Student: The target is a bacterial HigA family addiction module antidote protein.

Target sequence: MEMYDPPSPGEFINTVYLEPAGLSYIDCAQSLGLPPSTLEQILDGSQSITPELAEKLSHGLGSSPESWLRMQEVYDAWQRRISVAGNVVK

Starting minibinder: QKYKKIIKLFEKAKEQMPEEDRPKIEAMIEILKALDKLEENEEEKDSKSSKELKIIIIQAAPELYLPLYFNYKQ

Predicted complex (target, then binder):
């Protein structure tokens, strides 16, 4: 079954890691070895998780690069479904 | 600071799983609820138990979604 309303990787990072710890994205980006602007773009959804970003996320936040890439793929599939549904209905 | 958003995220994922796959995510939800309860007590907020639970959540969180992604293609 395709996932309904999955979090984006950015939404997941914010909800699971940043908000509970009260951690700024600037501090998080420094820990990940990312430019703060890059992490900001991940968090707002304007930057998709590339294999290189997945490596950095897994190294700094845990899990695996494969997990981060899969999360992005599932989110993209969801976004496509709601975009197609909106066009068809209208 | 509360873990309500994480619990809601995992409950949504659980509802989309076959019942045989739910025990791991249900266990994590119970851990999150216990952590939320500990965090309501200001003295327990930075306890050893609270920090250990946070590490468990951080390490497990993306992997709780993975069964949906990798095993769903049956």

Tutor: Every structure and binding effect we discuss is computed rather than measured.

Student: The first variant makes the binder mutations L68V and Y72E. L68 has no steady partner, while Y72 rests against target M1. Does predicted binding survive intact?

Tutor: No, it weakens sharply, so the starting design remains the running best. The binder can't be placed reliably, which leaves no contacts to show which mutation is responsible.

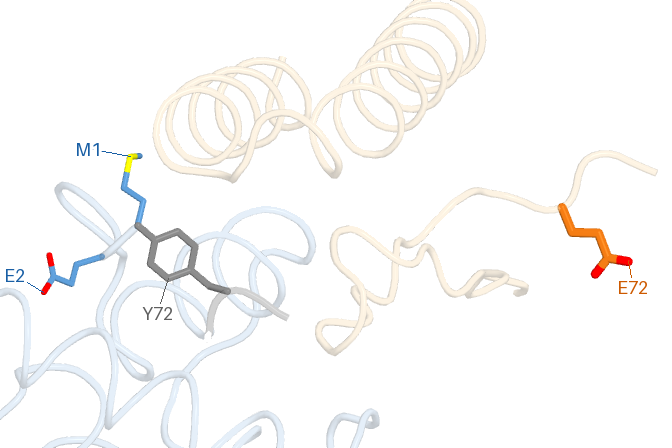
Y72E is shown on the earlier pose near target M1 and E2, with the old side chain gray, the new one orange and target residues blue. Here and below, any dashes link polar atoms that lie close in one sampled model; the text counts only contacts that most of the models share.

Student: I need a binder at least as good as the running best. K5 touches target T15 and forms a salt bridge with E19, and binder Y65 lies against target M3, P7 and F12. Does K5Y with Y65K and L68N clear that bar?

Tutor: No, it is predicted to fall far short, with no dependable pose. Losing a charge pair and putting lysine on a nonpolar patch could both hurt.

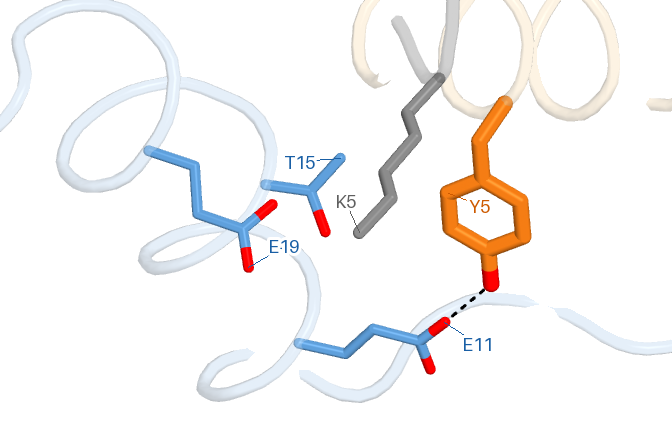
K5Y is shown with target E11, T15 and E19.

Student: Tell me if K5Y with L9F compromises binding. L9 sits against target P7 and F12.

Tutor: Yes, predicted binding is badly compromised, and no convincing complex forms. Tyrosine again can't supply the salt bridge, and phenylalanine may crowd the space leucine fills.

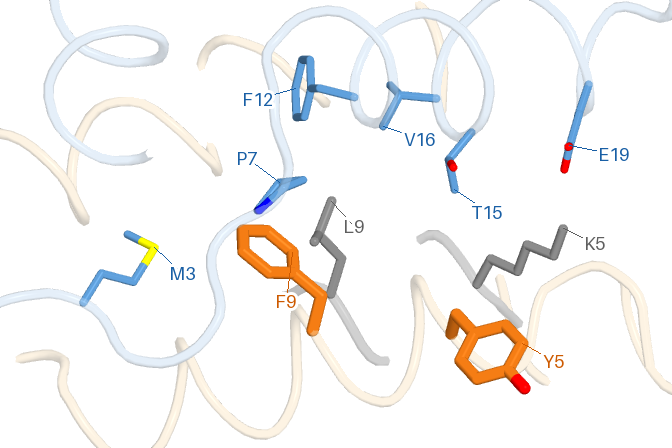
L9F and K5Y are shown with target P7, F12, T15 and E19.

Student: Binder L66 touches target S67, and binder F70 touches target E66 and R70. Does binding survive L66M and F70N intact?

Tutor: Yes, and the prediction improves, making this the running best. M66 reaches target F12, S63, S67, W68 and M71, while N70 only grazes target R70. Flexible methionine probably fits this largely hydrophobic patch better, though the two mutations aren't tested apart.

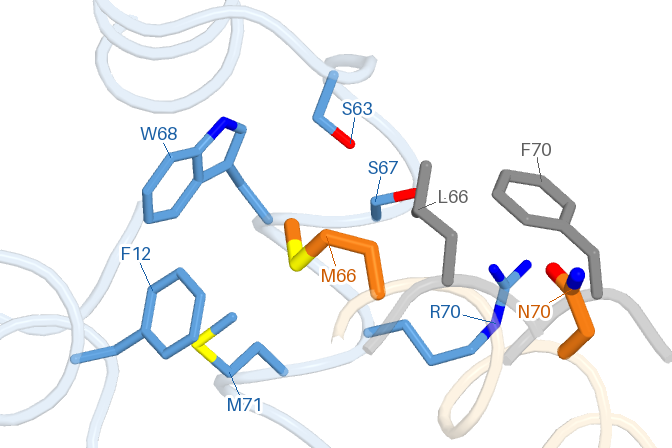
L66M and F70N are shown on the new pose with target F12, S63, S67, W68, R70 and M71.

Student: Next come Q16E, P62L and Y65F. Q16 touches target M3 and Y4, hydrogen-bonding to the Y4 backbone. P62 meets target V16 and Y17, and Y65 covers target P7 and F12. Is this variant at least as good as the running best?

Tutor: No, it is computed to be far worse, and its placement is uncertain. Glutamate lacks glutamine's hydrogen-bond donor, leucine is bulkier than proline, and phenylalanine drops a hydroxyl. Any of these might matter.

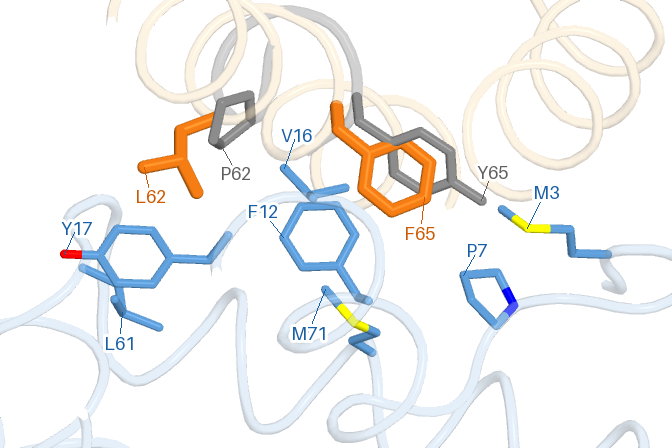
P62L and Y65F are shown with target P7, F12, V16 and Y17.

Student: Tell me if Y3A, K5V and L9Y compromise binding. Y3 leans on target P20, K5 pairs with target E19, and L9 contacts target P7 and F12.

Tutor: Yes, modelled binding suffers greatly, and no clear pose emerges. Once more an aromatic ring at position 9 accompanies a lost charge at 5, so both are suspects, along with the shortened side chain at 3.

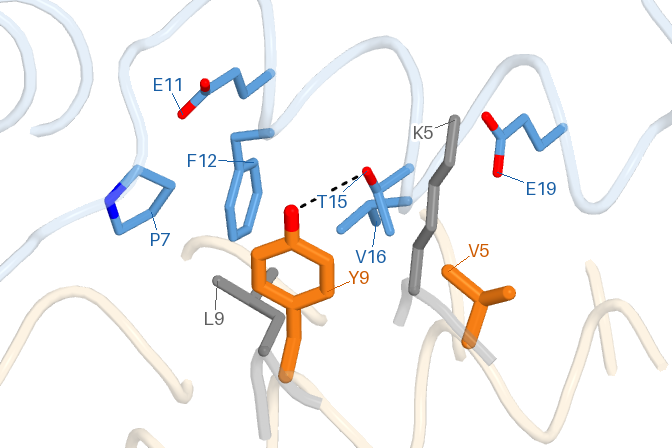
L9Y and K5V are shown with target P7, F12, T15 and E19.

Student: Binder Q16 bonds to the backbone of target Y4, whereas binder K54 just brushes target P20. Does binding survive Q16K and K54D intact?

Tutor: No, it is expected to weaken severely, with no trustworthy arrangement of the chains. Lysine may be a poor substitute for the amide, and aspartate might be repelled by target E19, next to P20.

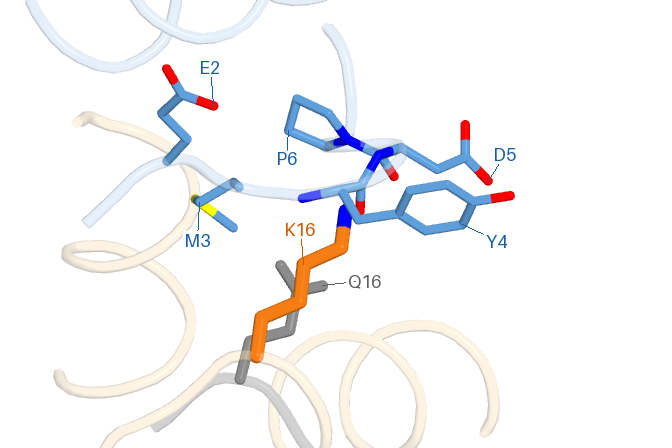
Q16K is shown on the earlier pose with target M3, Y4 and D5.

Student: In the running best, L68 touches target M3 and N71 skims target M1. Does a variant with L68F and N71F clear the bar?

Tutor: No, the prediction falls short. F68 reaches target M1 and M3, but F71 finds no lasting partner. The binder shifts and gains contacts with target Y17 and P20, while its P62 leaves target V16 and its M66 leaves target F12 and S63. The gains apparently don't repay that lost packing.

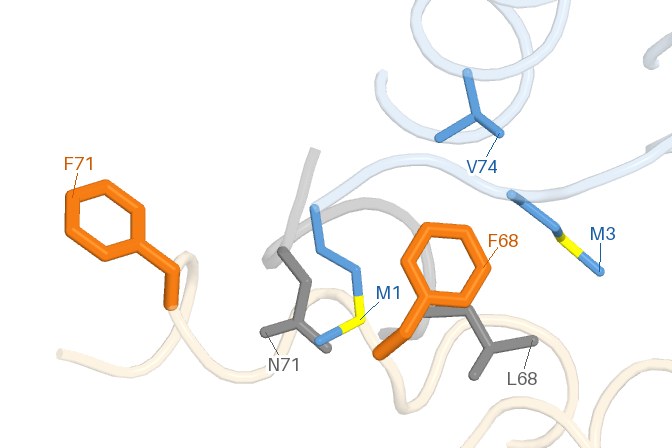
L68F and N71F are shown on the new pose with target M1, M3 and V74.

Student: Tell me if E63V and K73M compromise binding. E63 hardly meets target S63, and K73 lies against target R70, another positive charge.

Tutor: No, predicted binding is about the same, and neither mutation is carried forward. V63 has no stable contact, and M73 touches target R70 and V74. Relief from repulsion may be offset by binder Y69 losing its backbone hydrogen bond to target R70.

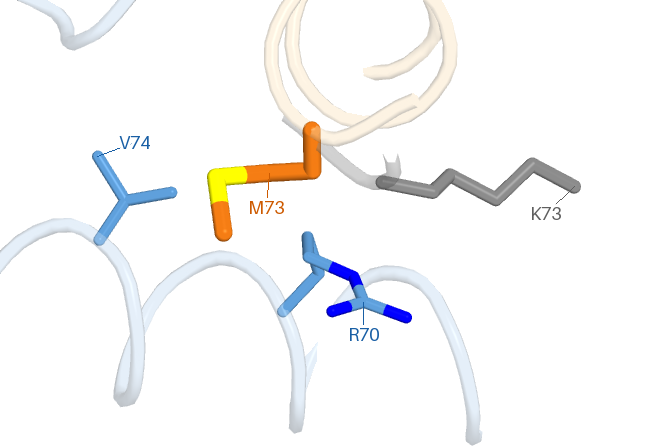
K73M is shown with target R70 and V74.

Student: Does binding survive Q16R, Y65R and Y69R intact? Q16 engages target M3 and Y4, Y65 covers target P7 and F12, and Y69 spans target M3, R70, M71 and V74.

Tutor: No, computed binding drops steeply, and the binder has no settled position. The arginines probably bring too much charge onto mostly nonpolar surfaces, one of them beside the target's own R70.

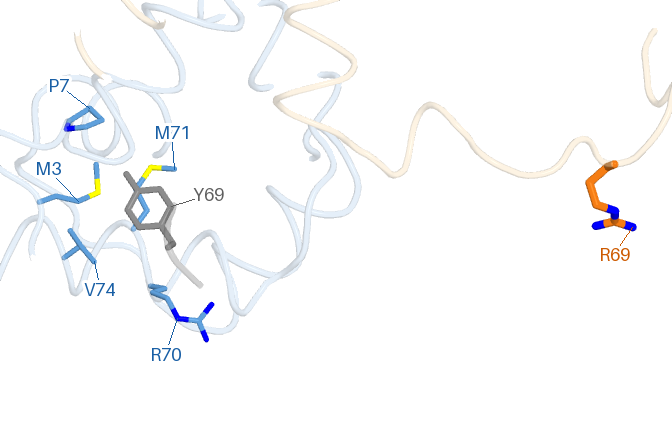
Y69R is shown on the earlier pose with target M3, R70, M71 and V74.

Student: Binder I58 contacts target A21, and binder Y72 now contacts target R70 and V74. Does I58L with Y72H measure up to the running best?

Tutor: Yes, it is predicted to surpass it, and both mutations are kept. L58 touches target P20 as well as A21, H72 has no regular contact, and binder Y69 picks up target M1. Leucine's different branching may suit this end of the target helix, and tyrosine at 72 appears dispensable.

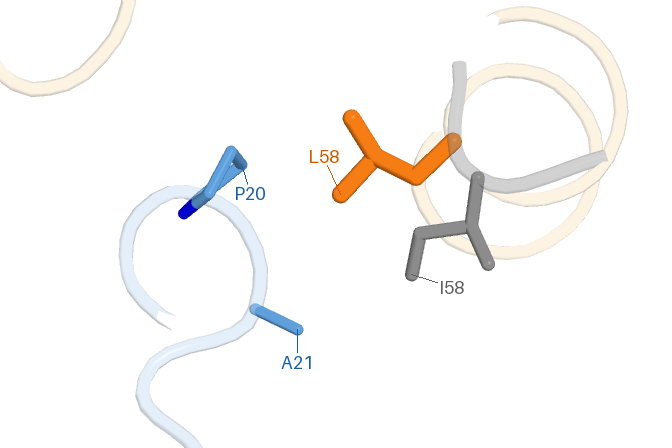
I58L is shown with target P20 and A21.

Student: Tell me if Q16E and L58M compromise binding. Q16 still has its contacts with target M3 and Y4, and L58 sits on target P20 and A21.

Tutor: Yes, modelled binding is compromised. E16 touches target Y4 but loses the hydrogen bond, plausibly because a carboxylate can't donate one to a backbone carbonyl. M58 trades target P20 and A21 for packing and a backbone hydrogen bond with Y17. Either change could explain the decline.

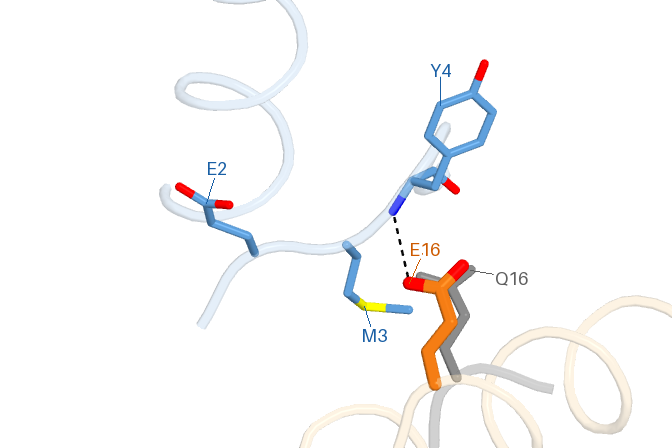
Q16E is shown with target E2, M3 and Y4.

Student: Binder K2 rests on target P20, and binder K5 pairs with target E19. Does binding survive K2R and K5R intact?

Tutor: Yes, and it is predicted to improve, giving a new running best. R2 touches target E19 and P20 and hydrogen-bonds to the P20 backbone. R5 keeps the salt bridge and adds a hydrogen bond to target T15, which binder I6 and L9 now touch too. Arginine likely helps by preserving the charge while offering more hydrogen-bond donors.

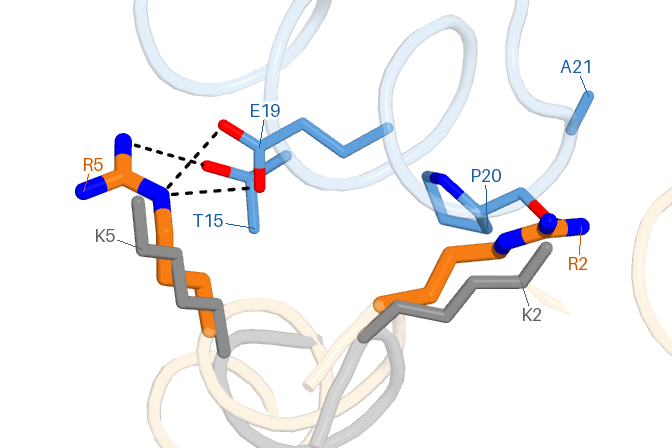
K2R and K5R are shown with target T15, E19, P20 and A21.

Student: Now take L35A, Y69L and K73F. Neither L35 nor K73 has a steady target contact at this point, while Y69 touches target M3, R70, M71 and V74. Does this variant clear the bar?

Tutor: Yes, the prediction surpasses it by a wide margin, and this becomes the running best. L69 retains target R70, M71 and V74, and F73 lies along target M1, E2 and M3. Binder Y65 gains target M71, while A35 stays out of the interface. Leucine and phenylalanine may cover this surface better than one tyrosine, but no single mutation can take the credit.

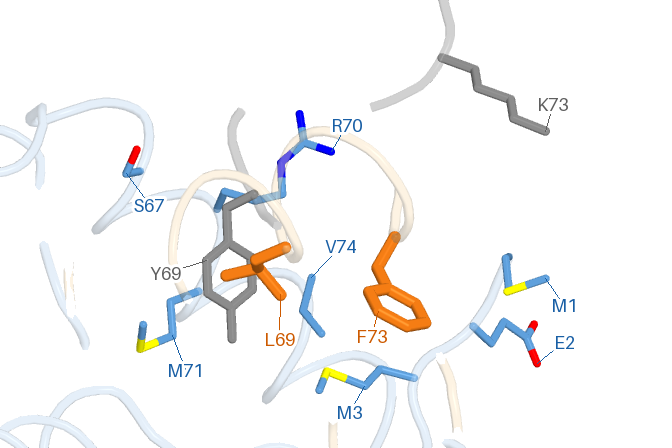
Y69L and K73F are shown with target M1, E2, M3, R70, M71 and V74.

Student: Tell me if Y3L and A61L compromise binding. Y3 leans on target P20, and A61 scarcely reaches target V16.

Tutor: Yes, the predicted loss is large. L61 settles against target V16, but L3 leaves target P20 and only grazes T15. Binder R2 gives up target P20 for T15 and an E19 salt bridge, and binder R5 switches from target E19 to E11. Losing the ring against proline, or adding bulk at 61, may displace this end of the binder.

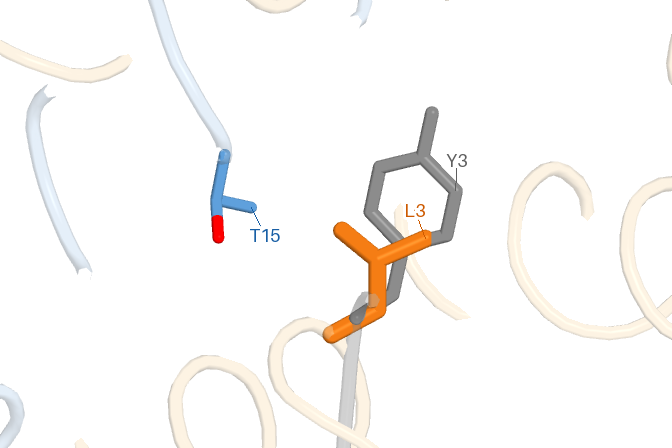
Y3L is shown on the new pose with target T15.

Student: Does binding survive K12H, M66V and N70Y intact? K12 forms a salt bridge with target D5 and bonds to its backbone, M66 fills the patch around target F12 and W68, and N70 hydrogen-bonds to target S67.

Tutor: No, it is computed to weaken greatly. H12 bonds to the backbone of target Y4 and D5 but lacks the salt bridge. V66 merely brushes target S63 and S67, and Y70 swaps its hydrogen bond for contact with target R70. Valine is probably too short for the patch, though the polar losses may also count.

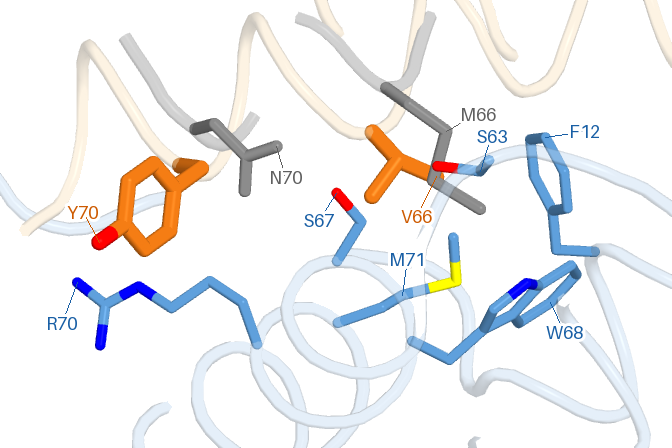
M66V and N70Y are shown with target F12, S63, S67, W68, R70 and M71.

Student: Binder L69 covers target R70, M71 and V74, and binder F73 covers target M1, E2 and M3. Is L69E with F73L at least as good as the running best?

Tutor: No, it is predicted to fall far short, without a credible pose. Despite target R70 nearby, glutamate likely suits M71 and V74 poorly, and leucine may not replace the broad ring at binder position 73.

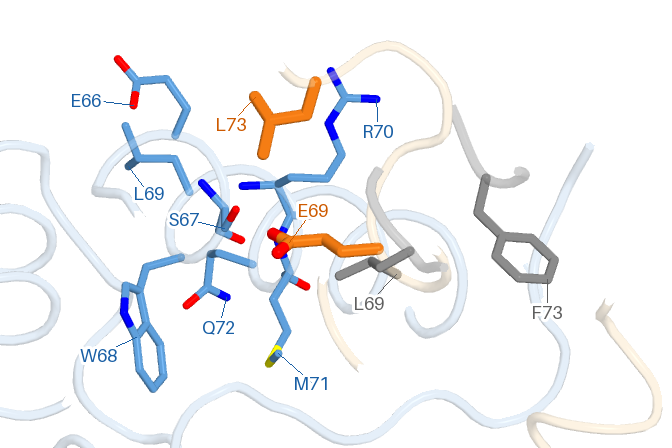
L69E and F73L are shown on the earlier pose with target S67, R70 and M71.

Student: Which design is best overall?

Tutor: The one carrying K2R, K5R, L35A, I58L, L66M, Y69L, F70N, Y72H and K73F. It is predicted to bind far better than the start, with a confidently modelled interface.

Final sequence: QRYKRIIKLFEKAKEQMPEEDRPKIEAMIEILKAADKLEENEEEKDSKSSKELKIIILQAAPELYMPLLNNHFQ

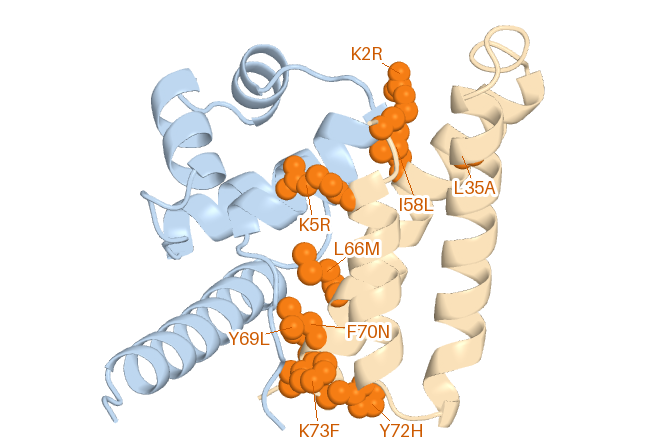
The final complex is shown with the target pale blue, the binder pale orange and side chains that differ from the start as orange spheres.

Student: So what does this target want from a binder?

Tutor: The predictions favor a hydrophobic center that fits closely. Binder L9 and Y65 cover target P7 and F12, and the long, flexible M66 reaches target F12, W68 and M71. Around them, binder I6 and P62 meet target V16, leucine at 58 meets target A21, and leucine at 69 meets target M71 and V74. Aromatic rings suit the ends, with binder Y3 on target P20 and binder F73 on the target's first residues.

They also favor specific polar partners: arginines at 2 and 5 for the target's P20 backbone and E19, lysine at 12 for target D5, glutamine at 16 for the target's Y4 backbone, and asparagine at 70 for target S67.

They argue against charges at binder positions 16, 65 and 69, aromatic rings at 9, a short side chain at 66, and losing the ring at 3 or the positive charge at 5. Since every variant combines mutations, each of these preferences remains an inference.